# Reading a nanobody interface through its variants

The target is a primate CUB domain-containing protein.

Target sequence: MRLSRAFAWPLLCSIATTVKAPFATAPSDCGGHYTDEYGRIFNYAGPKTECVWIIELNPGEIVTVAIPDLKGFACGKEYVEVLDGPPGSESLDRICKAFSTFYYSSSNIITIKYSREPSHPPTFFEIYYFVDAWSTH

Starting nanobody, numbered sequentially along the chain: EVQLVESGGGLVQPGGSLTLSCAASGFTVSDNGMAWYRQAPGKKRELVAFIYPSGSTAYMDSVKGRFTISRDNAKNSVYLQMNSLRAEDTAVYYCAAFIPSGKSLSWGQGTLVTVSS

In silico complex, binder last:
Amino acid sequence: MRLSRAFAWPLLCSIATTVKAPFATAPSDCGGHYTDEYGRIFNYAGPKTECVWIIELNPGEIVTVAIPDLKGFACGKEYVEVLDGPPGSESLDRICKAFSTFYYSSSNIITIKYSREPSHPPTFFEIYYFVDAWSTH
Amino acid sequence: EVQLVESGGGLVQPGGSLTLSCAASGFTVSDNGMAWYRQAPGKKRELVAFIYPSGSTAYMDSVKGRFTISRDNAKNSVYLQMNSLRAEDTAVYYCAAFIPSGKSLSWGQGTLVTVSS
């Protein structure tokens, strides 16, 4: 159960929920499939050590991913990887250091992976993705 | 109504500096991703700098170490500090906002930066 029994006190505003929560407003699940023109990806803070986010826009659109400064990442113990396509595609970069830049897909699909050693707690990050301003050409 | 008004462009010599400003209204800049784009004559519009709601930043490679994006939440404004300017930085600079309203981007009218001797 993800919620405390304090739900009986409405002012605490019950910390819902189950695996199938109707209010899945948590900052991030471990992975997902995103089709909106832009979005924000926050790192998963739970026990899973491998998370995969797939961004799939309309055919003919190009994805831009803005990777922030990954301050606090422990190189050798965790990284973010950007794949140019679905899972298993060519890696554009594997990132663990404080380094911020943009990545562009060659197609309408880009994949973000997070990996960490089980003994290392997850580090917070926020990644933006959006349709490239010129991809409709 | 969302508005973005850029200012601070002008003529500057190579190696000089300029500060661009973007005054926003109709939304809160600190709640949204904000960016500077530029478009040089005959080229595609390109992403120059991005600032996250968290305050984290990202830059295109050619401007890293020379340009700094920042914001002033009290003035609801975003800035681009441009140092060590080069001829290839000549472009119209646009402020952009990533607002969840069903639109991809909201744009200003742009401000011209010319780097020339």
């Amino acid at each position: 159960m993800r919620l405390s029994r304090a739900f009986a006190w409405p002012l605490l505003c019950s910390i819902a929920t189950t695996v199938k929560a109707p209010f899945a407003t948590a900052p991030s699940d471990c992975g997902g499939h995103y089709t909106d023109e832009y979005g924000r990806i926050f790192n998963y803070a739970g026990p899973k050590t491998e998370c995969v986010w797939i961004i799939e826009l309309n055919p003919g659109e190009i994805v831009t991913v803005a990777i922030p400064d990954l301050k606090g990442f422990a190189c050798g113990k965790e990284y973010v990887e950007v794949l140019d396509g679905p899972p298993g595609s060519e890696s554009l970069d594997r990132i663990c250091k404080a380094f911020s830049t943009f990545y562009y897909s060659s197609s309408n699909i880009i994949t973000i992976k997070y990996s960490r050693e089980p003994s290392h707690p997850p580090t917070f990050f926020e990644i933006y993705y959006f349709v490239d301003a010129w991809s409709t050409h | 109504e969302v508005q973005l008004v850029e200012s601070g462009g002008g003529l500057v010599q190579p190696g000089g500096s300029l500060t661009l400003s973007c005054a926003a209204s109709g939304f809160t800049v600190s709640d949204n991703g904000m960016a500077w784009y530029r478009q040089a004559p005959g080229k595609k519009r390109e992403l120059v700098a991005f600032i996250y709601p968290s305050g984290s930043t990202a830059y295109m490679d050619s401007v890293k170490g020379r340009f700094t994006i920042s914001r002033d939440n009290a003035k609801n404004s975003v800035y681009l500090q441009m140092n060590s300017l080069r001829a290839e930085d000549t472009a119209v600079y646009y402020c952009a906002a990533f607002i969840p309203s069903g639109k991809s981007l909201s744009w200003g009218q742009g401000t011209l930066v010319t780097v020339s001797s």

All structures and binding outcomes here are computed, not measured.

## 1. Tyr52Leu/Phe98Ser/Pro100Asn

What does Tyr52Leu/Phe98Ser/Pro100Asn do to the starting nanobody, the first working design? Binder Tyr52 hydrogen-bonds to the target's Ala66 backbone and lies against Pro68, Glu126, Ile127 and Tyr128. Binder Phe98 rests on target Phe130, and Pro100 grazes target Tyr38.

The variant ranks worse and is dropped. It has no reliable pose, though removing two aromatic rings plausibly costs packing.

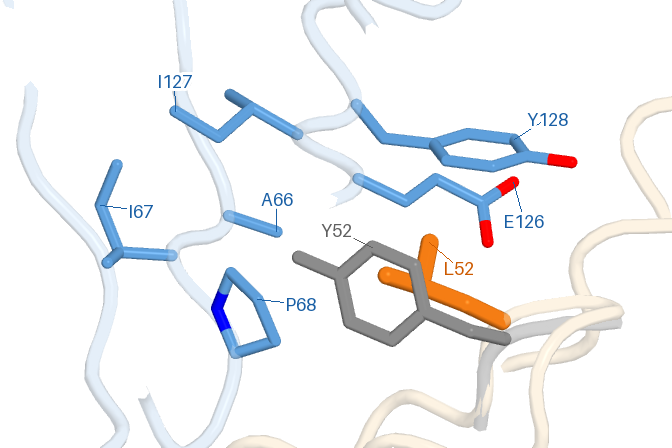
Tyr52Leu is overlaid on the earlier pose near target Ala66, Pro68 and Tyr128, with the old side chain gray, the new one orange and target residues blue. These views use one predicted model apiece and draw its polar contacts as dashes; the discussion ignores those that don't recur across predictions.

## 2. Phe50Tyr/Ser54Arg/Phe98Asn

How does Phe50Tyr/Ser54Arg/Phe98Asn fare? Binder Phe50 sits among target Phe102, Tyr128 and Phe130. Binder Ser54 brushes target Glu126, and Phe98 meets target Phe130.

It comes out far behind in the prediction and is discarded. No dependable pose emerges, but added polarity may suit this aromatic patch poorly.

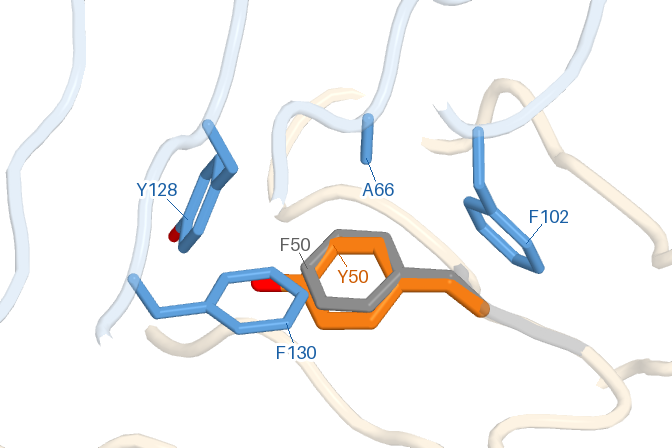
Phe50Tyr is overlaid on the earlier pose beside target Phe102, Tyr128 and Phe130.

## 3. Tyr52Arg/Tyr59Leu

What follows from Tyr52Arg/Tyr59Leu? In the binder's CDR2, Tyr52 lies against target Pro68 and Tyr128, while Tyr59 only skims target Ser100, Thr101 and Phe102.

The pair is predicted to diminish binding greatly, so the working design stands. The binder cannot be placed with confidence; a flexible, charged arginine may be a poor substitute for a flat ring.

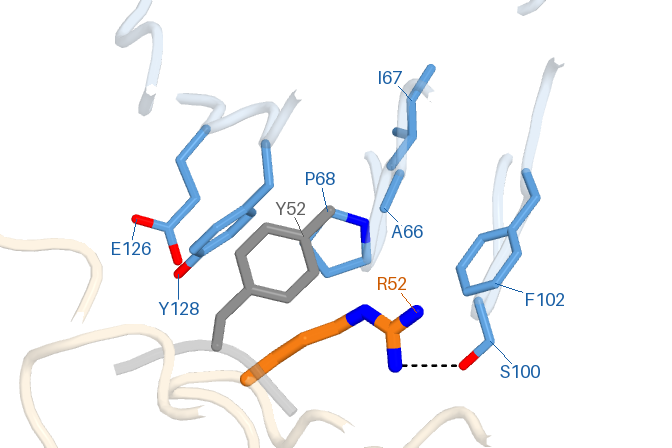
Tyr52Arg appears with target Ala66, Pro68, Glu126 and Tyr128.

## 4. Pro100Thr/Ser104Asn

Does Pro100Thr/Ser104Asn matter? Both CDR3 residues lightly touch target Tyr38, and Ser104 also grazes target Glu37.

The variant ranks about the same and is not kept. Binder Thr100 now packs against target Tyr38 and makes a backbone hydrogen bond to it, while Asn104 stays peripheral. These extra contacts bring no evident advantage.

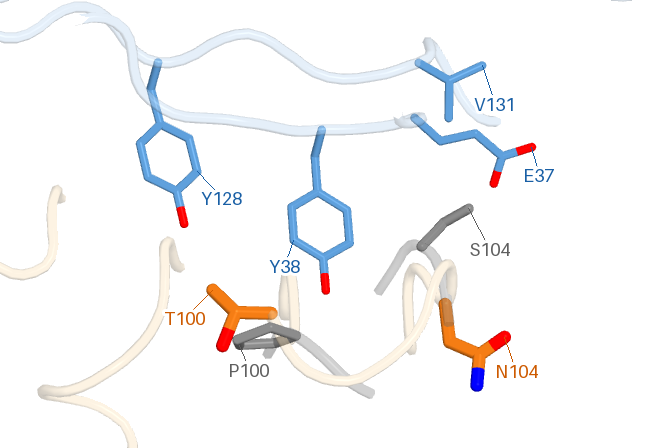
Pro100Thr/Ser104Asn is shown near target Glu37, Tyr38 and Tyr128.

## 5. Pro53Lys/Ile99Val/Gly102Asn

What is the effect of Pro53Lys/Ile99Val/Gly102Asn? Binder Pro53 leans on target Tyr128, Ile99 makes a backbone hydrogen bond to target Tyr38, and binder Gly102 has no steady partner.

The combination is predicted to be very damaging and is set aside. Without a trustworthy pose the cause is uncertain, although lysine near target Arg40 could be repelled.

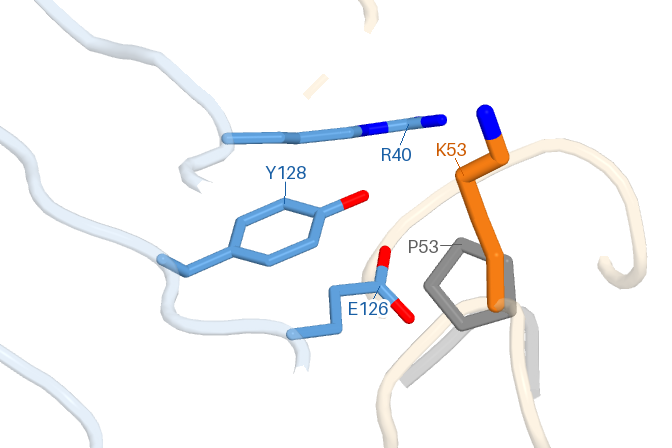
Pro53Lys is overlaid on the earlier pose with target Arg40, Glu126 and Tyr128.

## 6. Pro100Leu

What does Pro100Leu do alone? The binder's proline makes only glancing contact with target Tyr38.

This mutation ranks better and enters the working design. Leu100 packs against target Tyr38, Arg40 and Tyr128, and binder Lys64 gains contact with target Thr101. The longer nonpolar side chain probably covers surface that proline and threonine cannot reach.

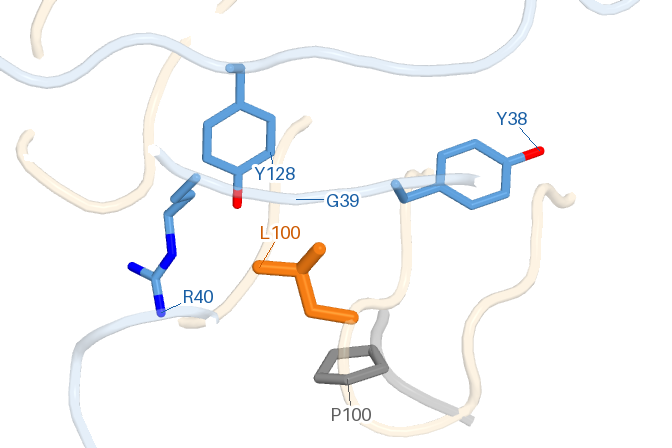
Pro100Leu is drawn among target Tyr38, Gly39, Arg40 and Tyr128.

## 7. Phe98Tyr/Leu105Pro

How does Phe98Tyr/Leu105Pro compare? Binder Phe98 now rests on target Tyr38 and Phe130, while Leu105 skims target Tyr38 and Ala133.

The pair is predicted to be tolerated, with no gain, and is not adopted. Tyr98 keeps both aromatic partners and Pro105 meets target Tyr38, which binder Leu100 relinquishes. Retaining a ring at 98 likely preserves the local packing.

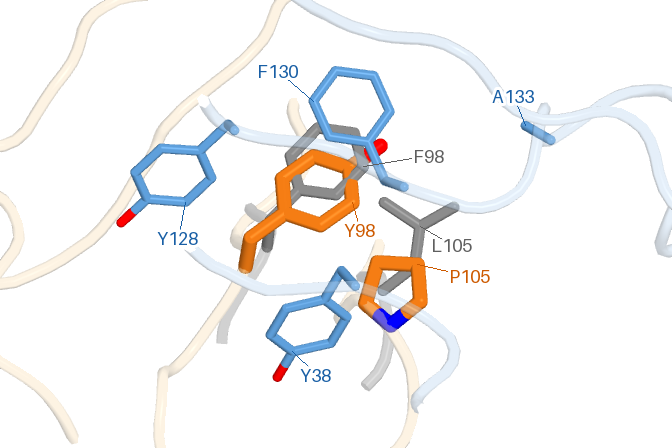
Phe98Tyr/Leu105Pro appears beside target Tyr38, Phe130 and Ala133.

## 8. Leu105Pro

What about Leu105Pro by itself? The binder's leucine has only marginal contact with target Tyr38 and Ala133.

The prediction comes out roughly level, leaving the working design unchanged. Pro105 settles against target Trp134, while binder Asp61 and Lys64 lose their contacts with target Thr101. Gains and losses may cancel.

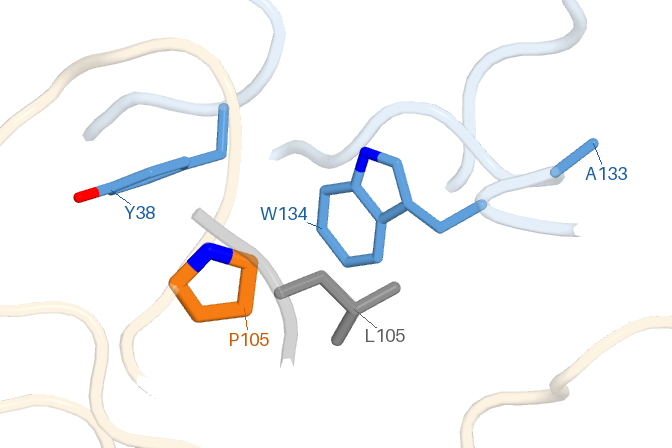
Leu105Pro is shown with target Tyr38, Ala133 and Trp134.

## 9. Tyr52Phe/Pro53Glu/Leu105Pro

Where does Tyr52Phe/Pro53Glu/Leu105Pro land? Binder Tyr52 hydrogen-bonds to the target backbone at Ala66 and Ile67 amid broad packing. Pro53 rests on target Tyr128, and Leu105 grazes target Tyr38 and Ala133.

The variant is far superior by the score and becomes the working design. Phe52 keeps the ring packing without the hydrogen bonds, and Pro105 contacts target Tyr38. Glu53 forms a salt bridge with target Arg40 and a hydrogen bond to target Tyr128, despite the like charge of target Glu126 nearby. Since Leu105Pro alone is neutral, the gain probably involves one or both CDR2 mutations.

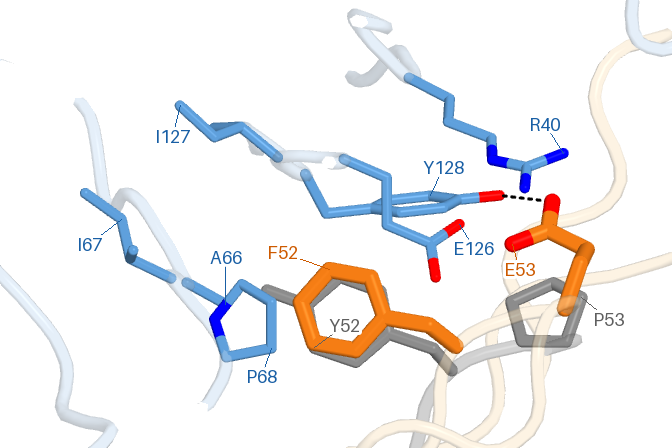
Tyr52Phe/Pro53Glu is drawn with target Arg40, Ala66, Pro68, Glu126 and Tyr128.

## 10. Glu53Tyr/Ser56Leu/Ala58Arg

What happens with Glu53Tyr/Ser56Leu/Ala58Arg? Binder Glu53 engages target Arg40 and Tyr128, Ser56 touches target Pro68, and Ala58 sits on target Phe102.

The variant ranks far worse and is rejected. The binder shifts, with Tyr53 against target Glu126, Leu56 grazing target Ser100, and Arg58 against target Phe102 and Trp134. The salt bridge is gone, and three larger side chains may crowd the original fit.

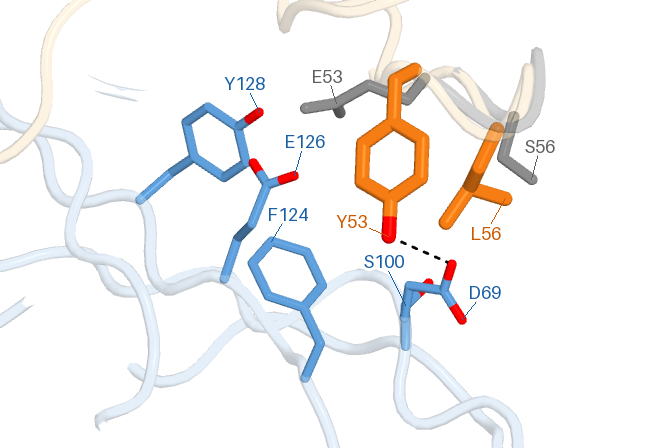
Glu53Tyr/Ser56Leu appears near target Asp69, Ser100 and Glu126, with the old binder overlaid on the new pose.

## 11. Phe50His/Lys103Val

How does the interface respond to Phe50His/Lys103Val? Binder Phe50 contacts target Ala66, Phe102, Tyr128 and Phe130, whereas Lys103 merely brushes target Glu37 and Tyr38.

Predicted binding diminishes sharply, and neither mutation is kept. In a shifted pose, His50 retains only target Phe102 and Phe130, and binder Gly33 loses its hydrogen bond to target Tyr128. Val103 remains marginal, so the smaller, more polar ring at 50 is the likelier cause.

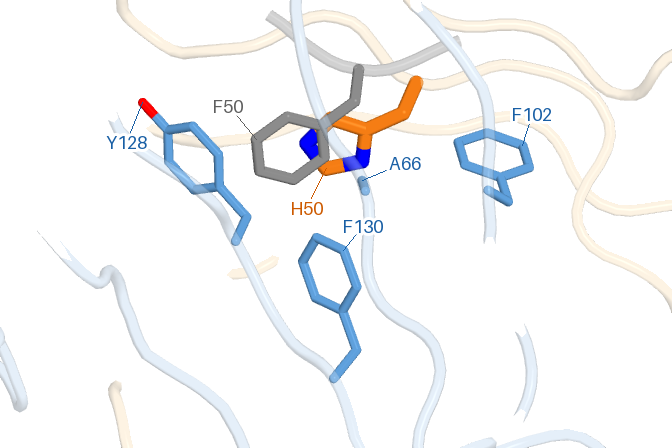
Phe50His is shown among target Ala66, Phe102, Tyr128 and Phe130.

## 12. Asn32Trp/Gly33Tyr/Ala58Leu

What comes of Asn32Trp/Gly33Tyr/Ala58Leu? In the binder's CDR1, Asn32 skims target Tyr128 and Gly33 makes a backbone hydrogen bond to it. Ala58 lies on target Phe102.

This variant is far inferior by the score and goes no further. Trp32 reaches target Pro22, Tyr33 packs against target Tyr128, and Leu58 meets target Ala66, Ser100 and Phe102. The pose moves and binder Phe50 loses part of its packing, suggesting that the added bulk displaces the central contacts.

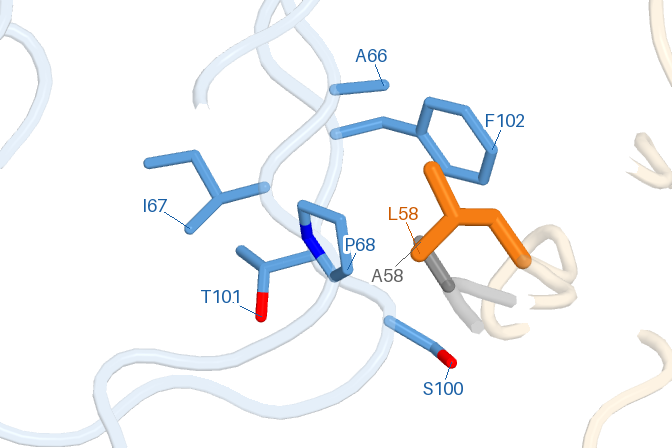
Ala58Leu is drawn beside target Ala66, Ser100 and Phe102.

## 13. Glu53His

What does Glu53His change? The binder's glutamate pairs with target Arg40 and hydrogen-bonds to target Tyr128, close to target Glu126.

The mutation comes out far behind in the prediction, so glutamate stays. His53 hydrogen-bonds to target Glu126, but the pose shifts and binder Phe50 leaves target Ala66. Losing the salt bridge while accommodating a ring probably outweighs any relief of charge repulsion.

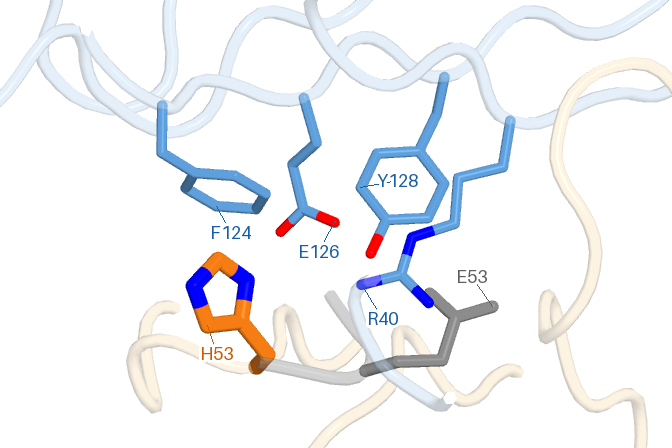
Glu53His appears with target Arg40, Glu126 and Tyr128.

## 14. Glu53Thr/Gly102Glu

How does Glu53Thr/Gly102Glu perform? Binder Glu53 holds target Arg40 and Tyr128, and Gly102 now makes a backbone hydrogen bond to target Tyr38.

The pair is predicted to boost binding and joins the working design. Thr53 hydrogen-bonds to target Glu126, Glu102 keeps the backbone bond, and binder Asp31 and Asn32 gain hydrogen bonds to target Arg40. The salt bridge thus appears replaceable. Histidine also bonds to Glu126, so threonine's compactness may be what counts, though its effect cannot be separated from that of Glu102.

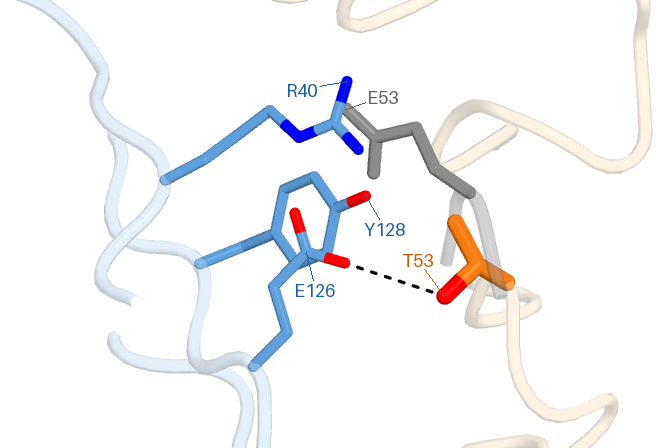
Glu53Thr is shown beside target Arg40, Glu126 and Tyr128.

## 15. Asp31Leu/Phe50Leu/Thr53His

What results from Asp31Leu/Phe50Leu/Thr53His? Binder Asp31 makes a backbone hydrogen bond to target Arg40, Phe50 covers target Ala66 and the aromatic patch, and Thr53 bonds to target Glu126.

The variant ranks much worse and is dropped. In the altered pose, Leu31 only grazes target Arg40, Leu50 keeps just target Tyr128, and His53 bonds to target Glu126 and Tyr128. Reduced packing at 50 and a ring at 53 are both plausible causes.

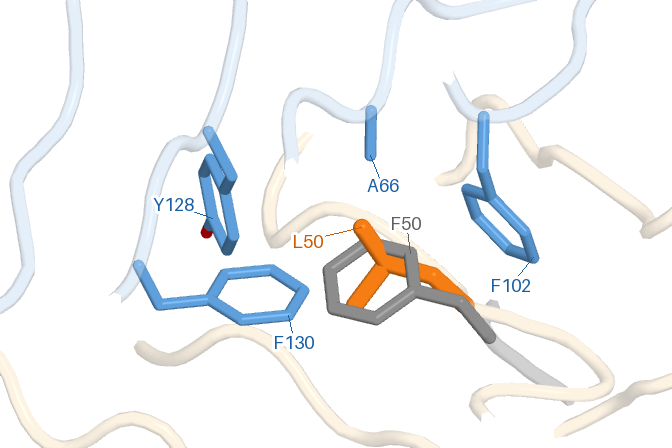
Phe50Leu is drawn with target Ala66, Phe102, Tyr128 and Phe130.

## 16. Phe50Lys/Pro105Phe

Where does Phe50Lys/Pro105Phe stand? Binder Phe50 occupies the target's aromatic patch, and Pro105 lies against target Tyr38 and Trp134.

The pair is predicted to be highly damaging, and the working design is retained. No reliable pose is available, but burying lysine's charge among aromatic rings would likely be costly.

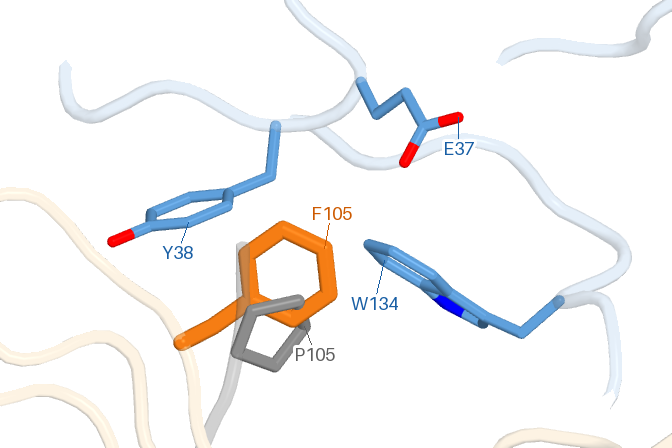
Pro105Phe is overlaid on the earlier pose near target Glu37, Tyr38 and Trp134.

## 17. Thr53Ala/Phe98Tyr/Glu102Leu

What does Thr53Ala/Phe98Tyr/Glu102Leu bring? Binder Thr53 bonds to target Glu126. Phe98 contacts target Tyr38, Arg40, Tyr128 and Phe130, and Glu102 makes a backbone bond to target Tyr38.

By the score it is far inferior, and it is not carried forward. Ala53 loses the hydrogen bond, Tyr98 keeps only target Tyr38 and Phe130, and Leu102 preserves the backbone bond. Binder Asp31 and Asn32 also release target Arg40. Because Tyr98 is tolerated in variant 7, the lost polar network is a reasonable suspect, though no mutation is isolated.

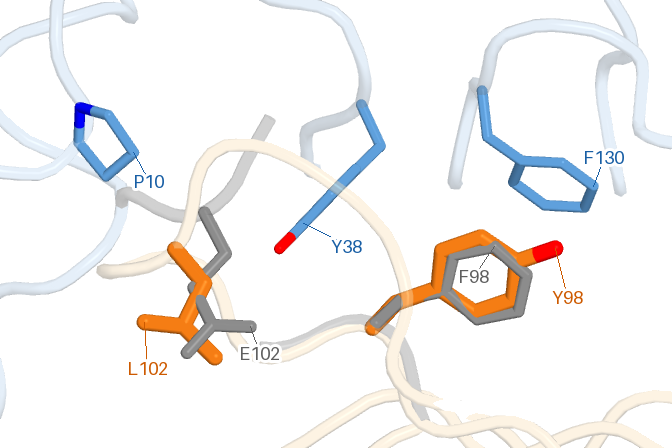
Phe98Tyr/Glu102Leu appears with target Pro10, Tyr38 and Phe130, with the old binder overlaid on the new pose.

## 18. Gly33Phe/Thr57Glu

How does Gly33Phe/Thr57Glu turn out? Both binder residues make backbone hydrogen bonds, Gly33 to target Tyr128 and Thr57 to target Ser100.

The variant ranks far worse and is discarded. Glu57 keeps its bond, while Phe33 trades its own for packing against target Tyr128. Binder Asp31 and Asn32 lose their bonds to target Arg40, as does Thr53 to target Glu126. As in variant 12, a ring at 33 seems too large.

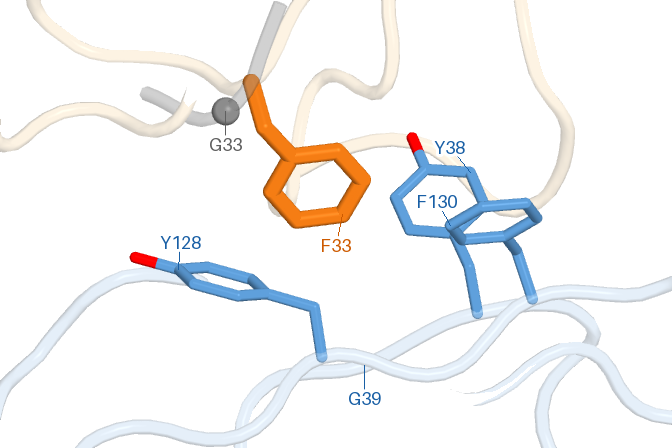
Gly33Phe is shown near target Tyr38, Gly39, Tyr128 and Phe130.

## The final design and what the target wants

Variant 14 is the best overall and ranks far better than the start. It carries Tyr52Phe/Pro53Thr/Pro100Leu/Gly102Glu/Leu105Pro.

Final sequence: EVQLVESGGGLVQPGGSLTLSCAASGFTVSDNGMAWYRQAPGKKRELVAFIFTSGSTAYMDSVKGRFTISRDNAKNSVYLQMNSLRAEDTAVYYCAAFILSEKSPSWGQGTLVTVSS

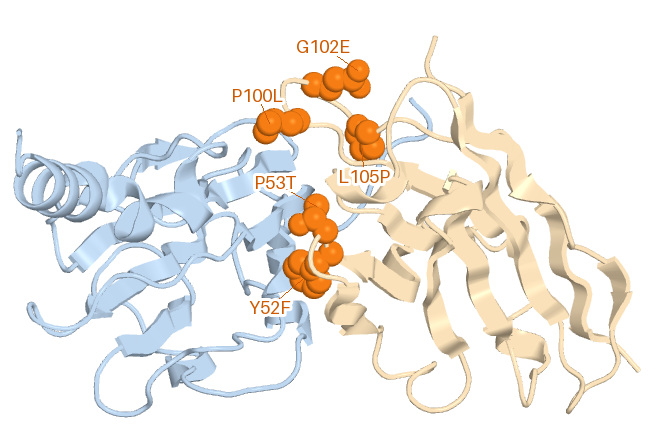
The whole final complex shows the target in pale blue and the binder in pale orange, with side chains that differ from the start as orange spheres.

The predictions favor an aromatic core on the binder: Phe50 against target Phe102, Tyr128 and Phe130, Phe52 along target Ala66 to Pro68, and a ring at 98 beside target Tyr38 and Phe130. Leucine at binder position 100, finally packed against target Arg40 and Phe42, is the only mutation predicted to be advantageous in isolation.

Around that core they favor glycine at binder position 33, whose backbone bonds to target Tyr128, and threonine or glutamate at 53, engaging target Glu126 or Arg40 respectively. Proline at binder position 105 is tolerated.

They disfavor variants with smaller, more polar or charged residues at binder position 50, no aromatic ring at 52 or 98, or bulky side chains at 33, 53 and 58. Apart from histidine at 53, these warnings rest on combined mutations, so each position's share remains an inference.